Researcher: The target is a CsbD family protein from Bdellovibrionota, possibly a single domain of it, and the binder is an 81-residue minibinder.

Target: MNEQTVKGKWTEIKGEIQKAWGNLTGDELEKTKGDATAISGLIQQKYGSKKEEVSEKLSGIFERFSDKVSDKAEQVKESLRESNRKN

Starting binder: DEIKELVKELLEEAWFIVRIFPKYNSPAARSLKDQLKNTIDDITELAAALDDGDPDAIEELERALERLISIIREIKKIRFQ

Where do they meet?

Modeller: The binder's first and third helices lie against a largely helical site, formed by the target's N-terminal region, a loop around G34 and a long stretch from K51 to N84. All structures and outcomes here are computed, not measured.

Researcher: I'll name binder mutations first, then their target partners, with the starting binder as the current lead. Is L50T/L65R likely to harm binding? L50 grazes target L80, and L65, in helix 3, rests on V76 and K77.

Modeller: Yes, likely very harmful. No reliable pose emerges, though a charge replacing leucine beside target V76 may contribute.

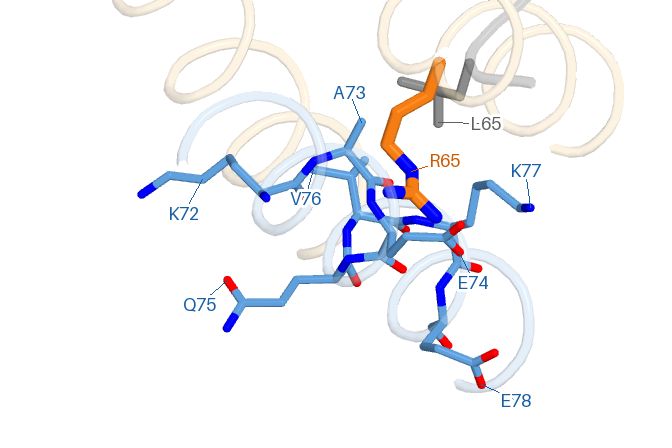
L65R overlaid on the earlier pose near target V76 and K77, with the old side chain gray, the new one orange and target residues blue. Here and below, any dashes link polar atoms that lie close in one sampled model; the text follows the consensus of the predictions, so the two can differ.

Researcher: With E12T/K76N, would binding get stronger? E12 hydrogen-bonds to target T5, and K76 forms a salt bridge with D67.

Modeller: No, it is predicted to stay about the same. T12 still meets target T5, and N76 hydrogen-bonds to S66 and D67, perhaps compensating for the lost bridge.

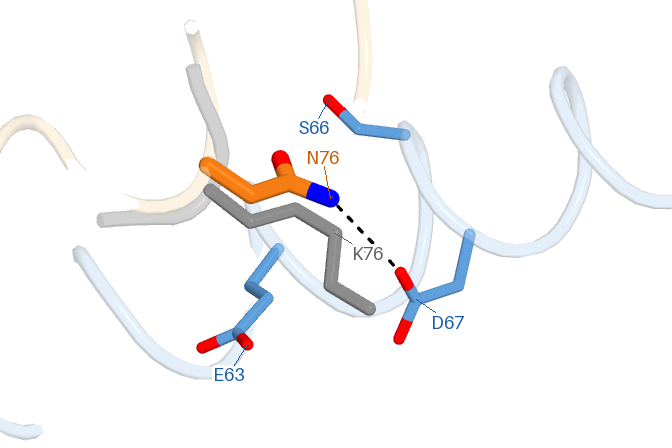
K76N beside target E63, S66 and D67.

Researcher: Should we expect improvement from L11I/E13G/A14G/I78V? L11 touches target M1; E13 pairs with K9 and contacts F65 and K72. The other two make little or no contact.

Modeller: No, expect no meaningful change. I11 leaves target M1 and G13 loses the salt bridge, suggesting both contacts are dispensable.

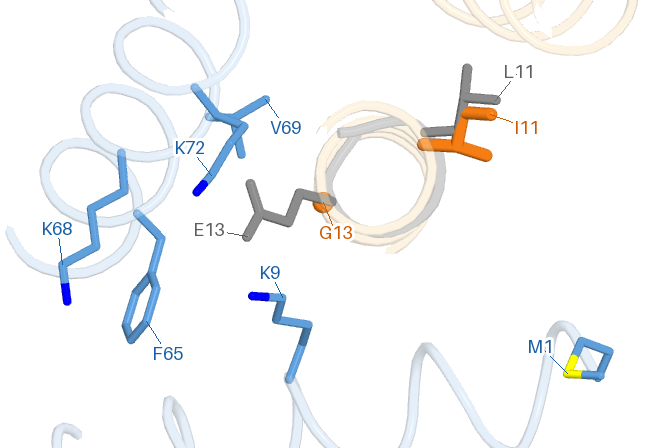
E13G and L11I with target M1, K9, F65 and K72.

Researcher: Does L10S/E12D/K23R/L50I retain, exceed or fall short of the current lead's binding? L10 sits against target K72 and A73, E12 against T5, K23 against T37, and L50 near L80.

Modeller: It falls short in the prediction. D12 keeps its hydrogen bond, but S10 loses target A73, while R23 and I50 lack steady partners. Reduced packing may explain the decline.

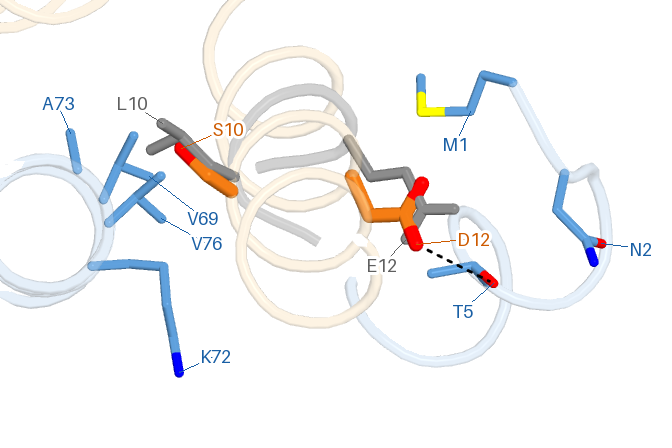
L10S and E12D with target T5, K72 and A73.

Researcher: Would I regret ordering F16E/L65N/R79M/F80Y? F16 nestles among target V6, K9, W10, I13 and F65, and L65 covers V76. R79 brushes S59, while F80 meets A36, S55, L58 and S59.

Modeller: Probably; predicted binding gets worse. The pose is uncertain, but making two nonpolar contact residues polar is a plausible cause.

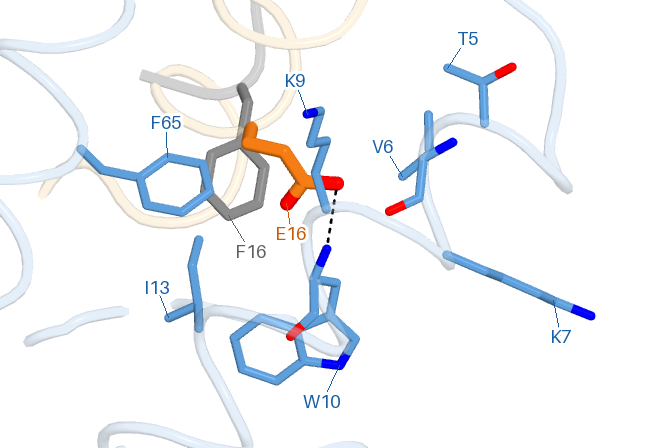
F16E among target V6, K9, W10, I13 and F65.

Researcher: Is E12A/E66N/L68I/Q81M likely to hurt? E12 bonds to target T5 and E66 pairs with K77; L68 and Q81 only skim A73 and K51.

Modeller: No, likely neutral. N66 hydrogen-bonds to target K77 and M81 makes a backbone hydrogen bond with K51, possibly offsetting the polar contacts lost.

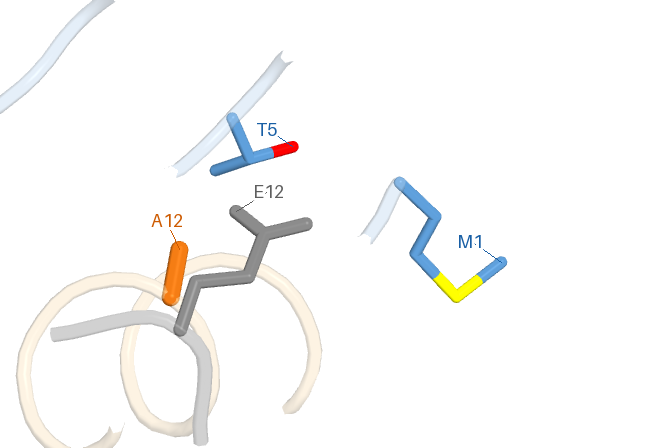
E12A near target M1 and T5.

Researcher: Would I3V/L61A/F80L/Q81N strengthen binding? I3 and L61 both contact target L80, while the binder's F80 and Q81 lie by L58 and K51.

Modeller: No, modelled binding stays about level. A61 largely withdraws from target L80, but binder L50 and I58 move against it, perhaps compensating. The new leucine at 80 reaches target F62.

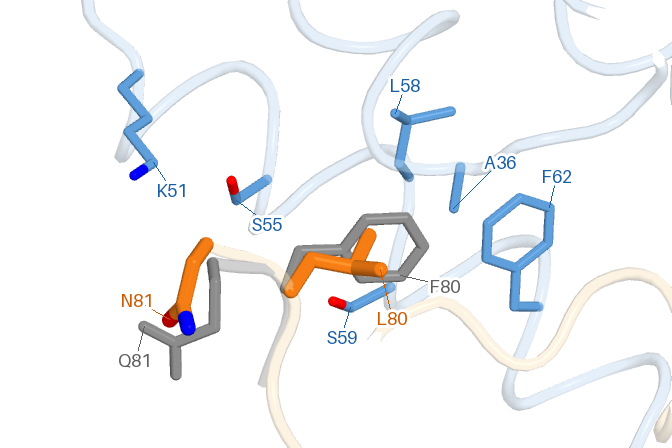
F80L and Q81N with target K51, S55, L58 and F62.

Researcher: Should L11F/A14K/L61W/F80L improve the binder? L11 meets target M1, A14 grazes V69, L61 rests on L80, and F80 on L58.

Modeller: No, expect a steep decline, with no dependable pose. The larger side chains at 11, 14 and 61 may crowd the interface or disturb the fold.

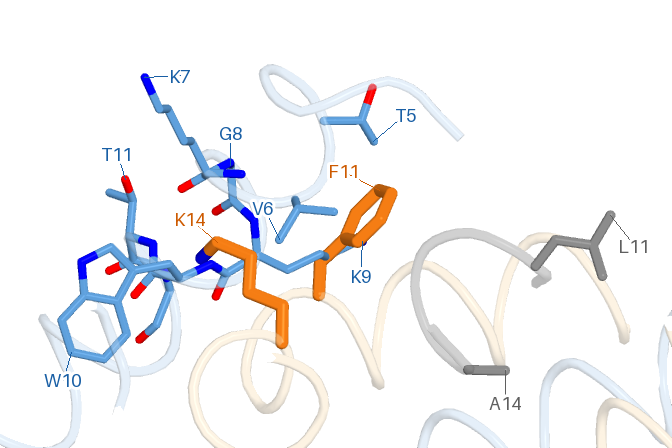
L11F and A14K overlaid on the earlier pose near target T5, V6, K9 and W10.

Researcher: How does V7I/L10K/I20T/R79N compare with the current lead? L10 contacts target K72 and A73, and I20 contacts G34 and F62; V7 and R79 are peripheral.

Modeller: It is predicted to fall far short. No trustworthy pose shows why, although lysine could repel target K72 and threonine offers F62 less nonpolar surface.

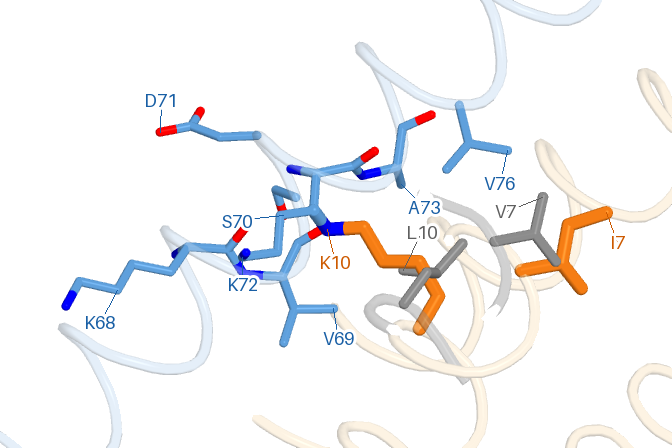
L10K and V7I near target K72, A73 and V76.

Researcher: Is E13G/F21Y/L61A/I69M an order I'd regret? E13 pairs with target K9, F21 touches F62, L61 touches L80, and I69 lies on A73 and E74.

Modeller: Not really; computed binding is essentially unchanged. M69 extends to target K77 while the other three lose contact, suggesting those positions are forgiving.

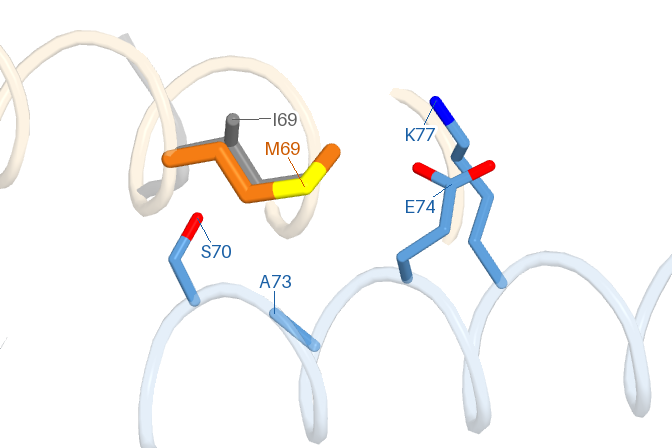
I69M beside target A73, E74 and K77.

Researcher: Is L10A/F16H/K23E/E66A likely to be harmful? L10 meets target K72 and A73, F16 fills the W10 patch, K23 touches T37, and E66 pairs with K77.

Modeller: Yes, likely harmful. H16 bonds to target K9's backbone but loses V6, I13 and F65. Both alanines make scant contact, and E23 approaches the like-charged target D35. Any of these could contribute.

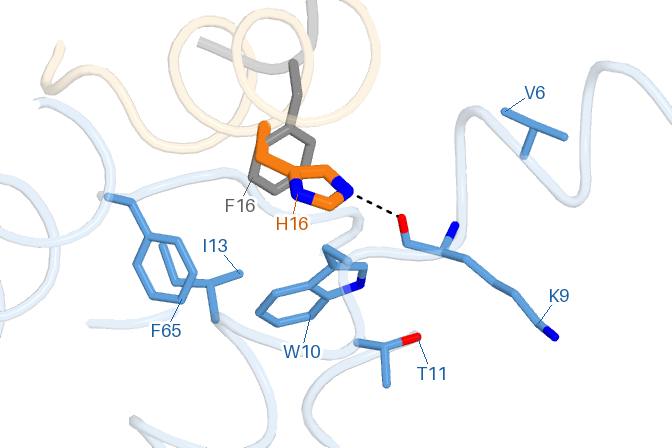
F16H with target K9, W10, I13 and F65.

Researcher: Would V7A/E12I/R19E/P22V bind more strongly? E12 hydrogen-bonds to target T5; V7 lightly touches V76, R19 brushes V6 and K33, and P22 skims A36.

Modeller: No, it is predicted to weaken instead. I12 trades its hydrogen bond for wider packing on target M1, T5 and K9. The contacts don't clearly explain the decline.

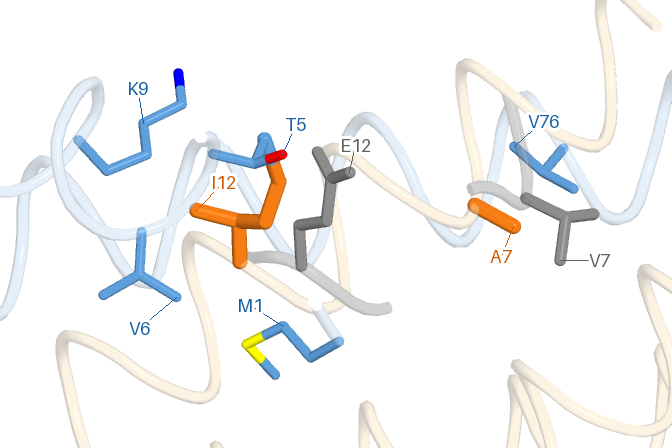
E12I and V7A with target M1, T5, K9 and V76.

Researcher: Should we expect a gain from E13G/F16M/E66D/I69M? E13 and E66 pair with target K9 and K77, F16 occupies the W10 patch, and I69 covers A73 and E74.

Modeller: Yes, improvement is expected, and this mutant replaces the starting binder as the current lead. M16 keeps target K9, W10, I13 and F65, D66 keeps its bridge, and M69 meets S70 and A73. Flexible methionine may suit the nonpolar W10 patch, but no mutation is isolated.

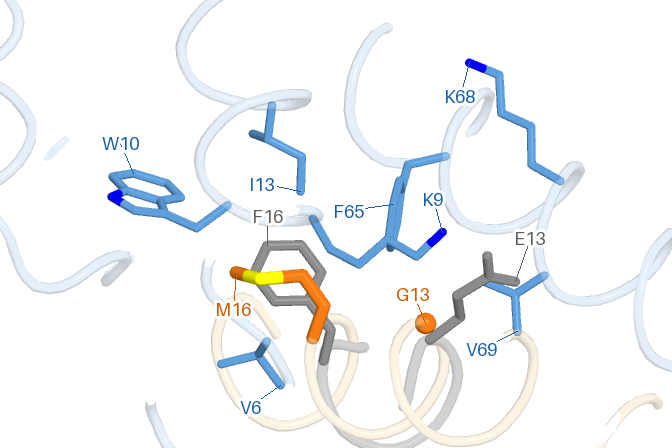
F16M and E13G with target K9, W10, I13 and F65.

Researcher: How does adding P22A/E62Q compare with that? P22, in a loop, has no steady partner, and E62 now pairs with target R81.

Modeller: It exceeds it in predicted binding, so both mutations carry forward. Q62 lies against target L80, and A22 grazes D35. Binder I20 gains a backbone-to-backbone hydrogen bond with target A36, so removing proline may let the loop settle, though either mutation could be responsible.

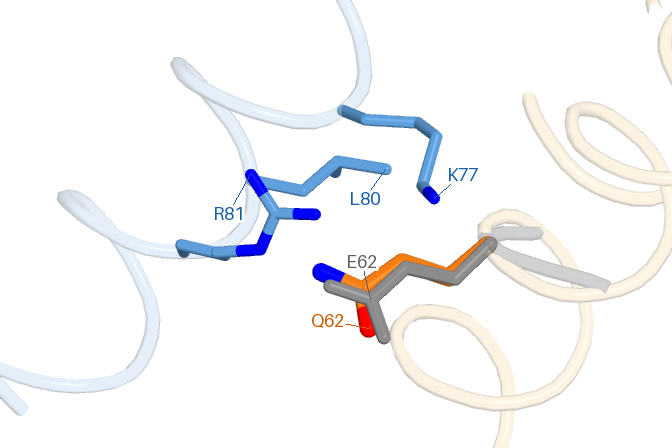
E62Q near target K77, L80 and R81.

Researcher: Would I regret adding I3V/E9D/L10E/L11M? I3 contacts target S79 and L80, E9 pairs with K72, L10 covers V69, K72 and A73, and L11 meets M1.

Modeller: Not really; predicted binding holds, and the current lead stays. D9 bridges target K9 and K72. E10 preserves leucine's packing and hydrogen-bonds to A73's backbone; its length and the nearby positive charge may make it acceptable.

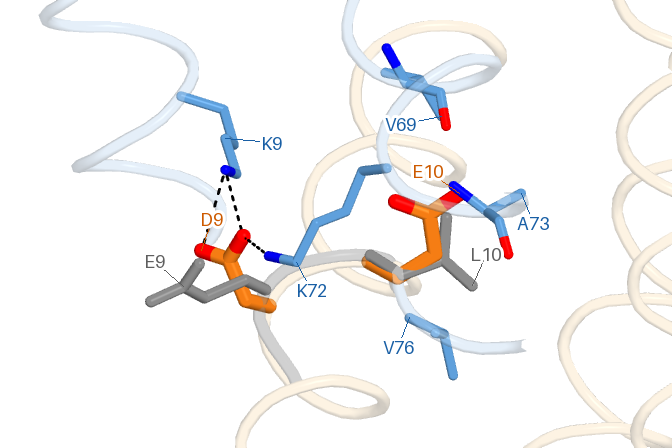
L10E and E9D with target K9, V69, K72 and A73.

Researcher: Is L6S/I17H/K23S/F80L likely to harm binding? L6 touches target K72 and V76; I17 meets F65, S66 and V69; K23 lies along D35 and T37; F80 contacts A36, S40, S55 and L58.

Modeller: No, likely beneficial, and it becomes the current lead. H17 keeps its packing and adds a hydrogen bond to target S66, S23 bonds to D35 and T37, and leucine 80 reaches S59 and F62, while S6 recedes. The added hydrogen bonds may help; F80L also appears in mutants with no gain, so its share is unclear.

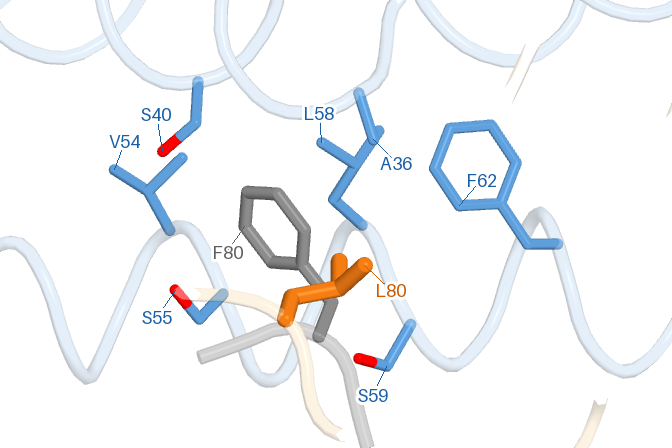
F80L with target S55, L58, S59 and F62.

Researcher: Which design comes out best?

Modeller: That one, predicted to bind far better than the start. It carries L6S/E13G/F16M/I17H/P22A/K23S/E62Q/E66D/I69M/F80L.

Final binder: DEIKESVKELLEGAWMHVRIFASYNSPAARSLKDQLKNTIDDITELAAALDDGDPDAIEELQRALDRLMSIIREIKKIRLQ

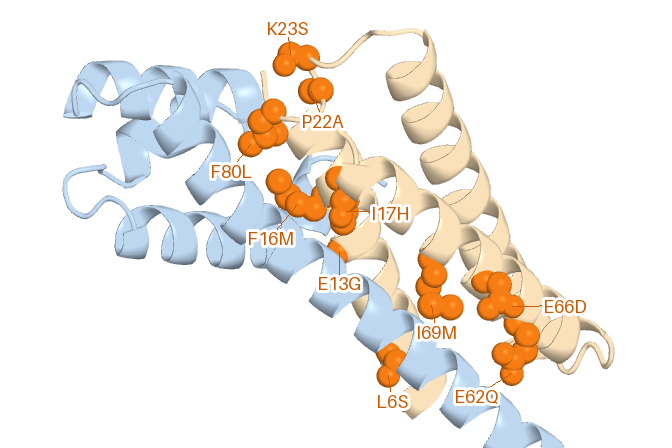
The final complex, with the target pale blue, the binder pale orange and side chains that differ from the start as orange spheres.

Researcher: What does this target want from a binder?

Modeller: The predictions favor nonpolar packing edged with polar contacts, although grouped mutations leave individual roles inferred. In helix 1, they favor methionine or phenylalanine at 16 against target W10, I13 and F65, and isoleucine at 20 against F62. Position 10 suits leucine or glutamate reaching target A73, and 17 suits a histidine that both packs and bonds to S66. In the following loop, alanine 22 and serine 23 accompany hydrogen bonding to target D35 through T37.

In helix 3, the favored design keeps leucine 65 on target V76, a nonpolar residue at 69 on A73, and an acid at 66 facing K77. Beyond it, leucine 80 covers target L58 and F62.

The predictions argue against polar or charged replacements at binder 16 and 65, small residues or lysine at 10, an acid at 23 beside target D35, and added bulk at 11, 14 and 61 together.